Student: The target is an ATP-binding cassette domain-containing protein.

Target sequence: MLELRNVSFRVAEGSKDEEKGILENVSFTLEDNKFVAITGPNGGGKSTLAKIIAGIEKPTQGQILLDGEDITNWSITERAKHGISYAFQQPVRFKGVTVFDLINLAAGKEISLSEACQYLSEVGLCAKDYINREVNASLSGGEMKRIEIATVMARGTKLSVFDEPEAGIDLWSFQNLIQVFEKMHKEKKGSILIISHQERILNTADEILVIADGKLVKRGSKEEVLPALLDAAQAETGCEMWQKGVQK

Starting binder: SPFHPSKRLTRATEDNLEEIARSFKENGVSEDNANKVYFLLQALASGENLSPRIRRGLKETHEMIKAAQ

Backbone model:
Amino acid sequence: MLELRNVSFRVAEGSKDEEKGILENVSFTLEDNKFVAITGPNGGGKSTLAKIIAGIEKPTQGQILLDGEDITNWSITERAKHGISYAFQQPVRFKGVTVFDLINLAAGKEISLSEACQYLSEVGLCAKDYINREVNASLSGGEMKRIEIATVMARGTKLSVFDEPEAGIDLWSFQNLIQVFEKMHKEKKGSILIISHQERILNTADEILVIADGKLVKRGSKEEVLPALLDAAQAETGCEMWQKGVQK
Amino acid sequence: SPFHPSKRLTRATEDNLEEIARSFKENGVSEDNANKVYFLLQALASGENLSPRIRRGLKETHEMIKAAQ
């Protein structure tokens, strides 16, 4: 179980005496084997929160606990050893590194060709077509996203953090992405924390957290949170006319 | 043994890390280079594909990223 206690993140802004609060007193728990989505306006602190959980950024105040142990000052590698993984929006590119090589790096050990092909198959890629390809600009956004997810699966951690995994992919790749997350959740292969704006991803989640202006402003099931988000969106676009199905 | 998959992968990773370090000296820390370093730091948790040279290079590059922030 992951727990954040009064987590704040402030950065210097202008003068020596001024700091900008990116996150302000964020507190929540993430239970084991849960699919949790984080949403809210851009610039509200969501990506910073994900980086703090991964150990890429360090909170200026507050604590992070994993299974009751204070991990606030743990390194990225210590967090990974204890089951926290962070998925980038794009797979990293290394010169002369194939998809097979990248999955081996992610696993941190030599894995068989058969095992690597299985990870690609689970993300909806034909392994014969991809396993020996170099990870470069010839891959589509959807292909690169699926490869990144495959690397997270190969790492095999109990909490996987995804920062807008749907960004820049087409509709068909997006549908396959949703199926991958649904499969991971159904098989209870750890907890999933996803930053997303996409209603279909939010509908898959057990719980939705809304981060705005650096604060946790709403938390609940998709049934509790999602209608309020849709009502707010309709109020912004037209004060007088509403999509009837959304207002309820 | 230079044809062993883990040896080849280790060499490729070392060459990329050297390129990252050179790029940092010339252009500063990019998001792409930072992501490469963070990816390798997560992989370090498993340990088998990372040589001592890569581990030292990662530690040094990570400290440069932190100092630039």

Tutor: All the structures and binding outcomes here are computed predictions, not assay measurements.

Student: Binder E19 forms a salt bridge with target K95, while binder K36 rests against target V92 and F94 and hydrogen-bonds to the R93 backbone. Is E19K/K36E a help, a hindrance, or neither?

Tutor: A large hindrance to predicted binding, with no reliable pose. Lysine 19 may repel target K95, but either charge reversal could be responsible.

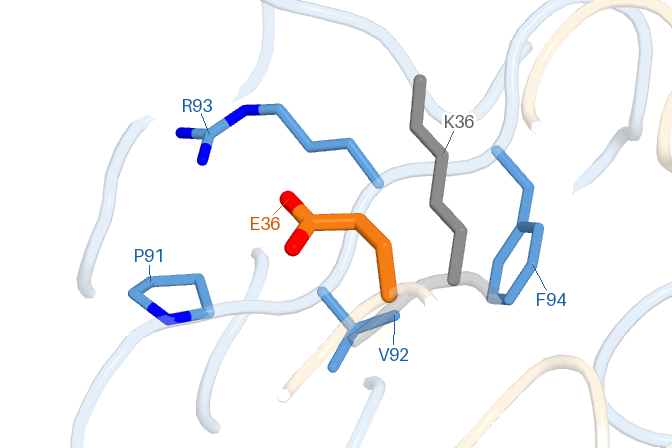
Binder K36E near target V92, R93 and F94, with the old side chain gray, the new one orange and target residues blue. In every panel, a dashed line is a polar contact in that particular model; some don't hold up in repeat predictions, and the text doesn't count them.

Student: Binder F39 sits among target F88, V92, F94, L102, L105 and A106, and binder L40 also meets F94. Judge F39L/L40K: does binding drop?

Tutor: Yes, predicted binding drops steeply, and no convincing complex emerges. Shrinking one side chain and charging its neighbour probably suits this hydrophobic patch poorly.

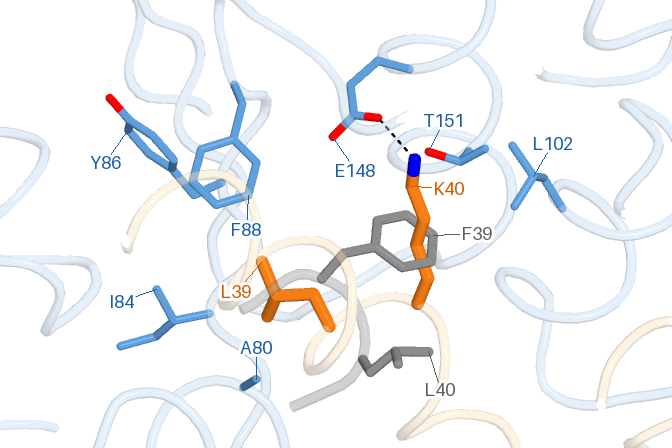
Binder F39L/L40K with target Y86, F88 and L102.

Student: Binder N16 touches target F94 and K95, and binder Q42 touches target A80 and Y86. They hydrogen-bond to the K95 and Y86 backbones, respectively. True or false: N16Y/Q42V weakens binding.

Tutor: True, it is predicted to be far weaker, with its placement uncertain. Valine's side chain cannot hydrogen-bond, and tyrosine may be too bulky.

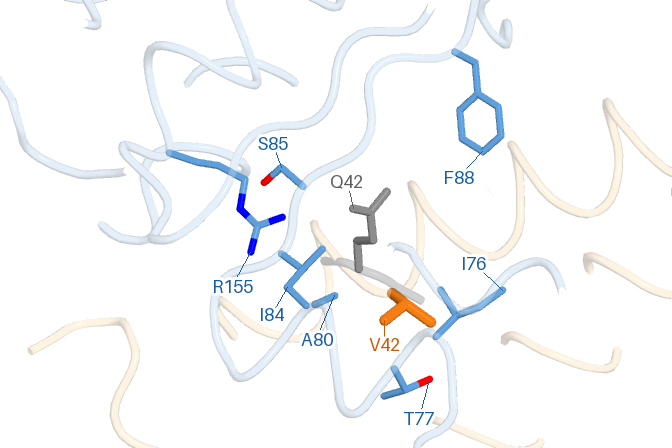
Binder Q42V with target I76, A80 and S85.

Student: Binder loop residue A45 lies against target A80 and K81, while binder N49 has no lasting contact. How does A45I/N49S rank against the reference, our best design so far?

Tutor: Far below it in predicted binding, without a dependable pose. Branched isoleucine might crowd the target helix, though its effect isn't isolated.

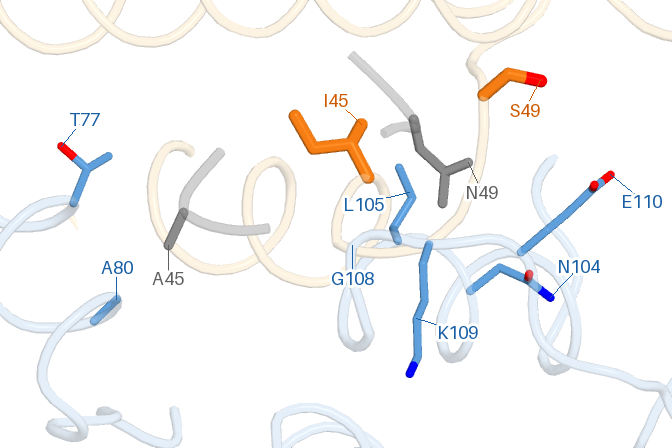
Binder A45I/N49S laid onto the reference pose, with target T77, A80 and G108.

Student: What is your verdict on F39Y alone, in that hydrophobic patch around target F88, V92 and L102?

Tutor: A severe hindrance, the predictions say, leaving no trustworthy pose. Only a hydroxyl is added, so the likely cost is burying a polar group in a snug, oily site.

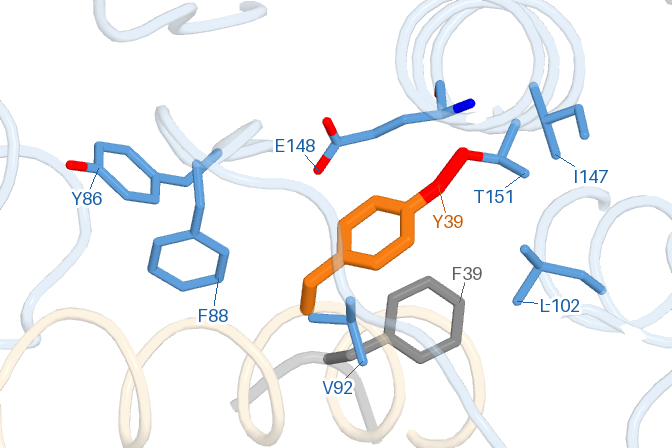
Binder F39Y with target F88, V92, L102 and E148.

Student: Binder G47, in a loop, only grazes target G108. Does binding drop with G47H?

Tutor: No, predicted binding climbs, and this mutant replaces the start as the reference. Histidine settles against target G108, plausibly adding surface that glycine lacks, although binder A45 loses contact with target K81.

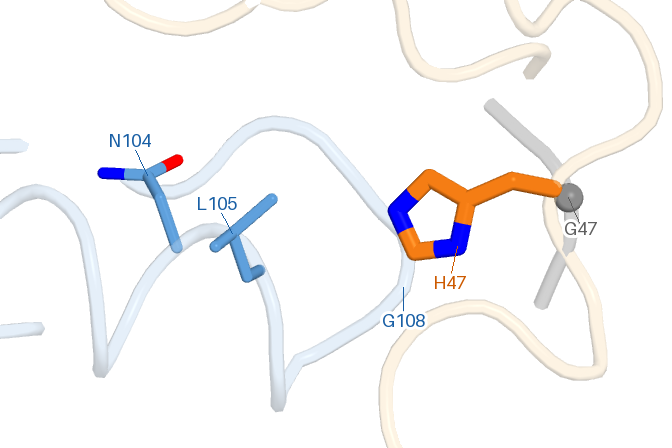
Binder G47H with target N104, L105 and G108.

Student: Binder T13, in the first helix, brushes target L105, and binder S46 brushes target K81. True or false: T13L/S46G weakens binding.

Tutor: False, it is modelled as stronger, and both mutations carry forward. L13 leans on target L105, while G46 still just skims K81. Binder S1 gains a backbone hydrogen bond with target E110, and binder A12 and Q42 pick up target G96 and S85, respectively. Pairing two leucines may help, but so may glycine's flexibility.

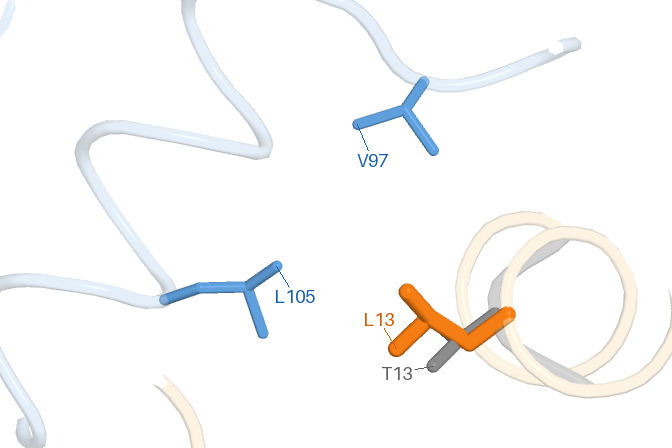
Binder T13L with target V97 and L105.

Student: In the binder's second helix, Y38 contacts target I56, I76 and F88. Binder L41 touches I76 too, and its backbone hydrogen-bonds to target T77. Where does Y38E/L41I rank?

Tutor: Level with the reference in predicted binding, so it isn't kept. E38 reaches the same three residues, and I41 retains I76 without the T77 bond. Binder Q42 loses contacts with target I76, A80 and R155. An aromatic ring at 38 appears dispensable.

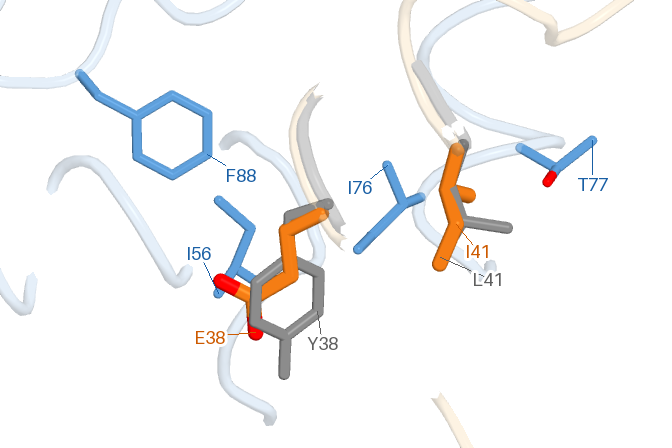
Binder Y38E/L41I with target I56, I76, T77 and F88.

Student: N16S/Y38F changes that same tyrosine, plus the asparagine touching target F94 and bonding to the K95 backbone. Help, hindrance, or neither?

Tutor: Neither, really, by prediction, so the reference stands. F38 keeps tyrosine's partners, S16 only skims target F94 and K95, and binder E19 loses its salt bridge. Those polar links to K95 seem not to be essential.

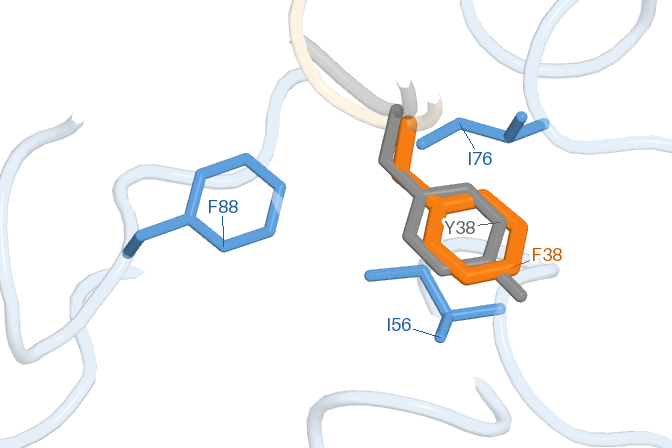
Binder Y38F with target I56, I76 and F88.

Student: Binder N35, like Y38, rests on target F88. Judge N35M/Y38D: does binding drop?

Tutor: No, computed binding holds steady, and the reference is unchanged. M35 spans target F88, Q90 and V92, while D38 keeps I56 and F88 but loses I76. Binder F39 gains target E148, and binder Q42 loses target A80. Gains and losses may cancel.

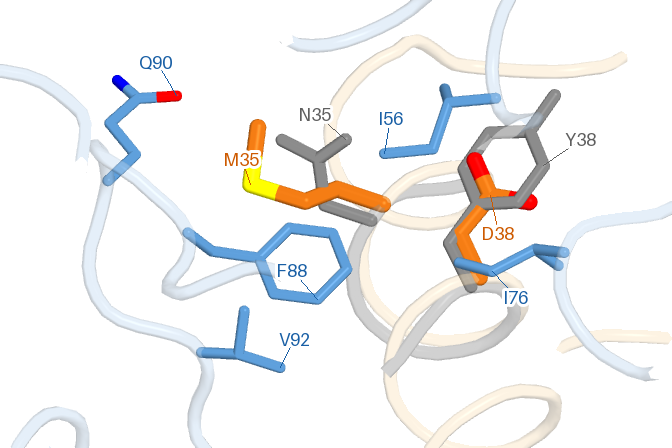
Binder N35M/Y38D with target I56, F88, Q90 and V92.

Student: Binder P2 hardly reaches target E110. Binder Q42 contacts target I76, A80, S85, Y86 and R155, hydrogen-bonding with the last two. True or false: P2K/Q42R weakens binding.

Tutor: False; expected binding barely shifts, and neither mutation is kept. K2 stays peripheral, and R42 retains both hydrogen bonds and every partner but S85, perhaps because it is long and polar like glutamine. Binder S1 and H47 lose their respective links to target E110 and L105.

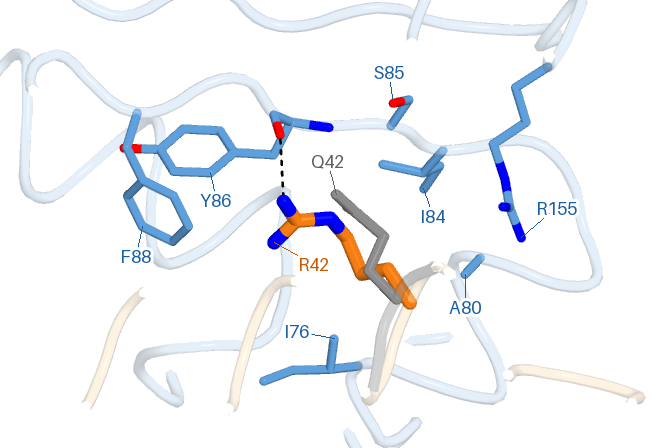
Binder Q42R with target I76, A80, Y86 and R155.

Student: Binder S1 has that backbone bond to target E110, and binder L9 nestles against target V97, D101 and L105. How should S1E/L9K be ranked?

Tutor: Below the reference in predicted binding. E1 has no stable contact. K9 keeps target D101 and hydrogen-bonds to N104, but gives up V97 and L105. Binder F3 also loses its packing, although binder A43 gains target L105 and binder A45 regains target K81. Lost hydrophobic contact is a plausible cause.

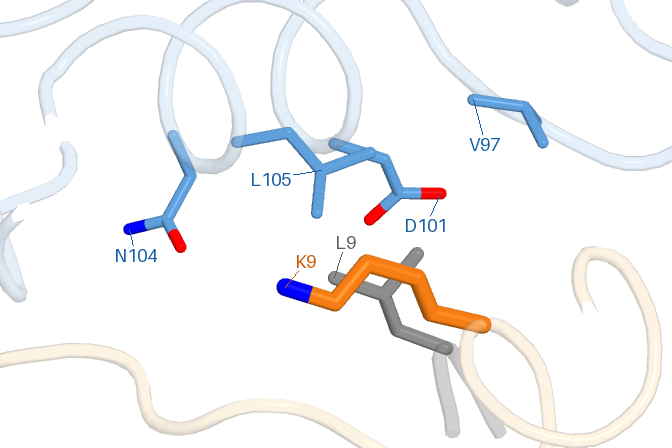
Binder L9K with target V97, D101, N104 and L105.

Student: Binder F3, in a loop, lies against target N104, L105 and K109, while binder A43, in the second helix, scarcely meets target L105 and R155. Your verdict on F3Y/A43L?

Tutor: A help to predicted binding, making this the reference. Y3 keeps the same partners, and L43 presses against target L105 and A106. That added hydrophobic contact may explain the gain, though neither mutation is seen alone. The binder does lose its hydrogen bonds to target E110 and T77, and F39's contact with target L102.

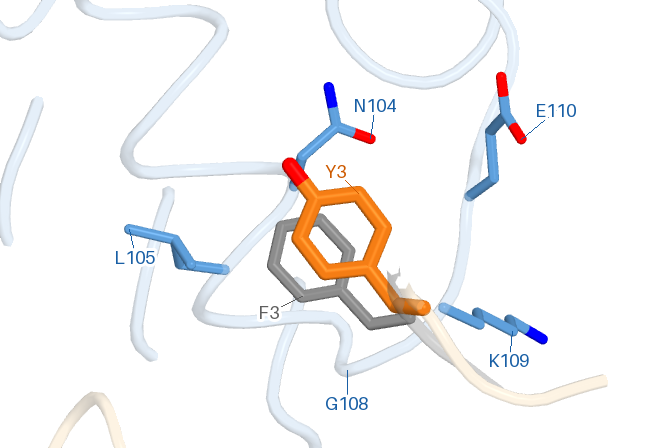
Binder F3Y with target N104, L105 and K109.

Student: Binder Y3 now holds those three partners, and binder L13 lightly touches target V97 and L105. Does binding drop with Y3H/L13P?

Tutor: Yes, sharply in the prediction, with no credible pose. Proline probably disrupts the first helix, and histidine offers a smaller, more polar ring.

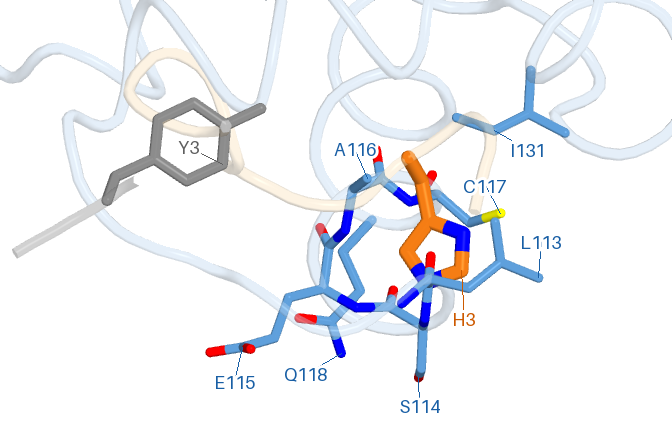
Binder Y3H laid onto the reference pose, with target L113, E115 and Q118.

Student: Binder L41 sits against target I76. True or false: L41R weakens binding.

Tutor: False; modelled binding is about the same, so leucine stays. Arginine trades I76 for a hydrogen bond to target T77, while binder F39 and Q42 gain target F88 and S85, respectively. This site seems to accept either chemistry.

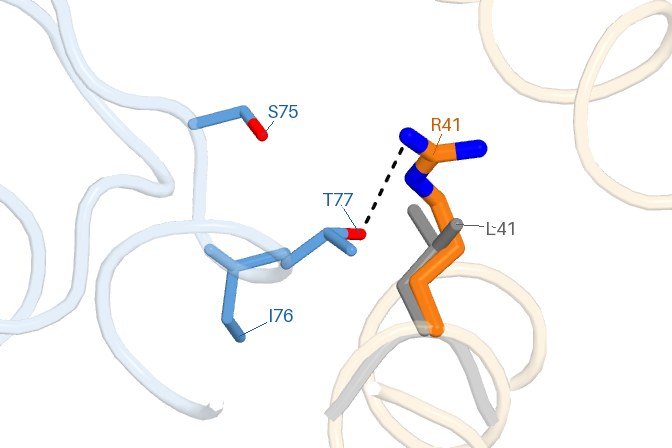
Binder L41R with target S75, I76 and T77.

Student: Which design is best overall?

Tutor: The one carrying F3Y/T13L/A43L/S46G/G47H. It is predicted to bind far better than the start, with a confidently modelled interface.

Its sequence: SPYHPSKRLTRALEDNLEEIARSFKENGVSEDNANKVYFLLQLLAGHENLSPRIRRGLKETHEMIKAAQ

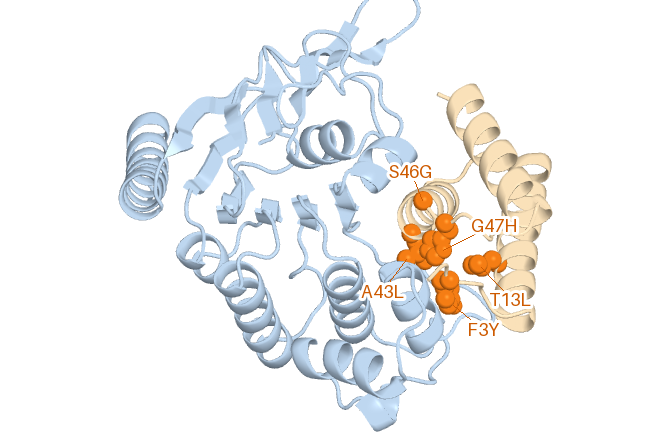
The whole final complex, with the target pale blue, the binder pale orange and side chains that differ from the start as orange spheres.

Student: What does this target want from a binder?

Tutor: The predictions favor hydrophobic cover for two patches. Target V92 and F94 take phenylalanine at binder 39, supported by K36 and L40. The area around target L105 takes leucines at binder 9 and 43, an aromatic ring at 3 and histidine at 47. Leucine at 13 and glycine at 46 are favored as a pair.

Around these, binder R8 pairs with target D101, and a long polar residue at 42 bonds to the target's Y86 backbone. Binder positions 35, 38 and 41 look tolerant.

The predictions argue most directly against tyrosine at 39. From paired mutations, where blame is less certain, they also discourage lysine at 9 or 40, reversed charges at 19 and 36, bulk at 16 or 45, valine at 42, and proline in the first helix.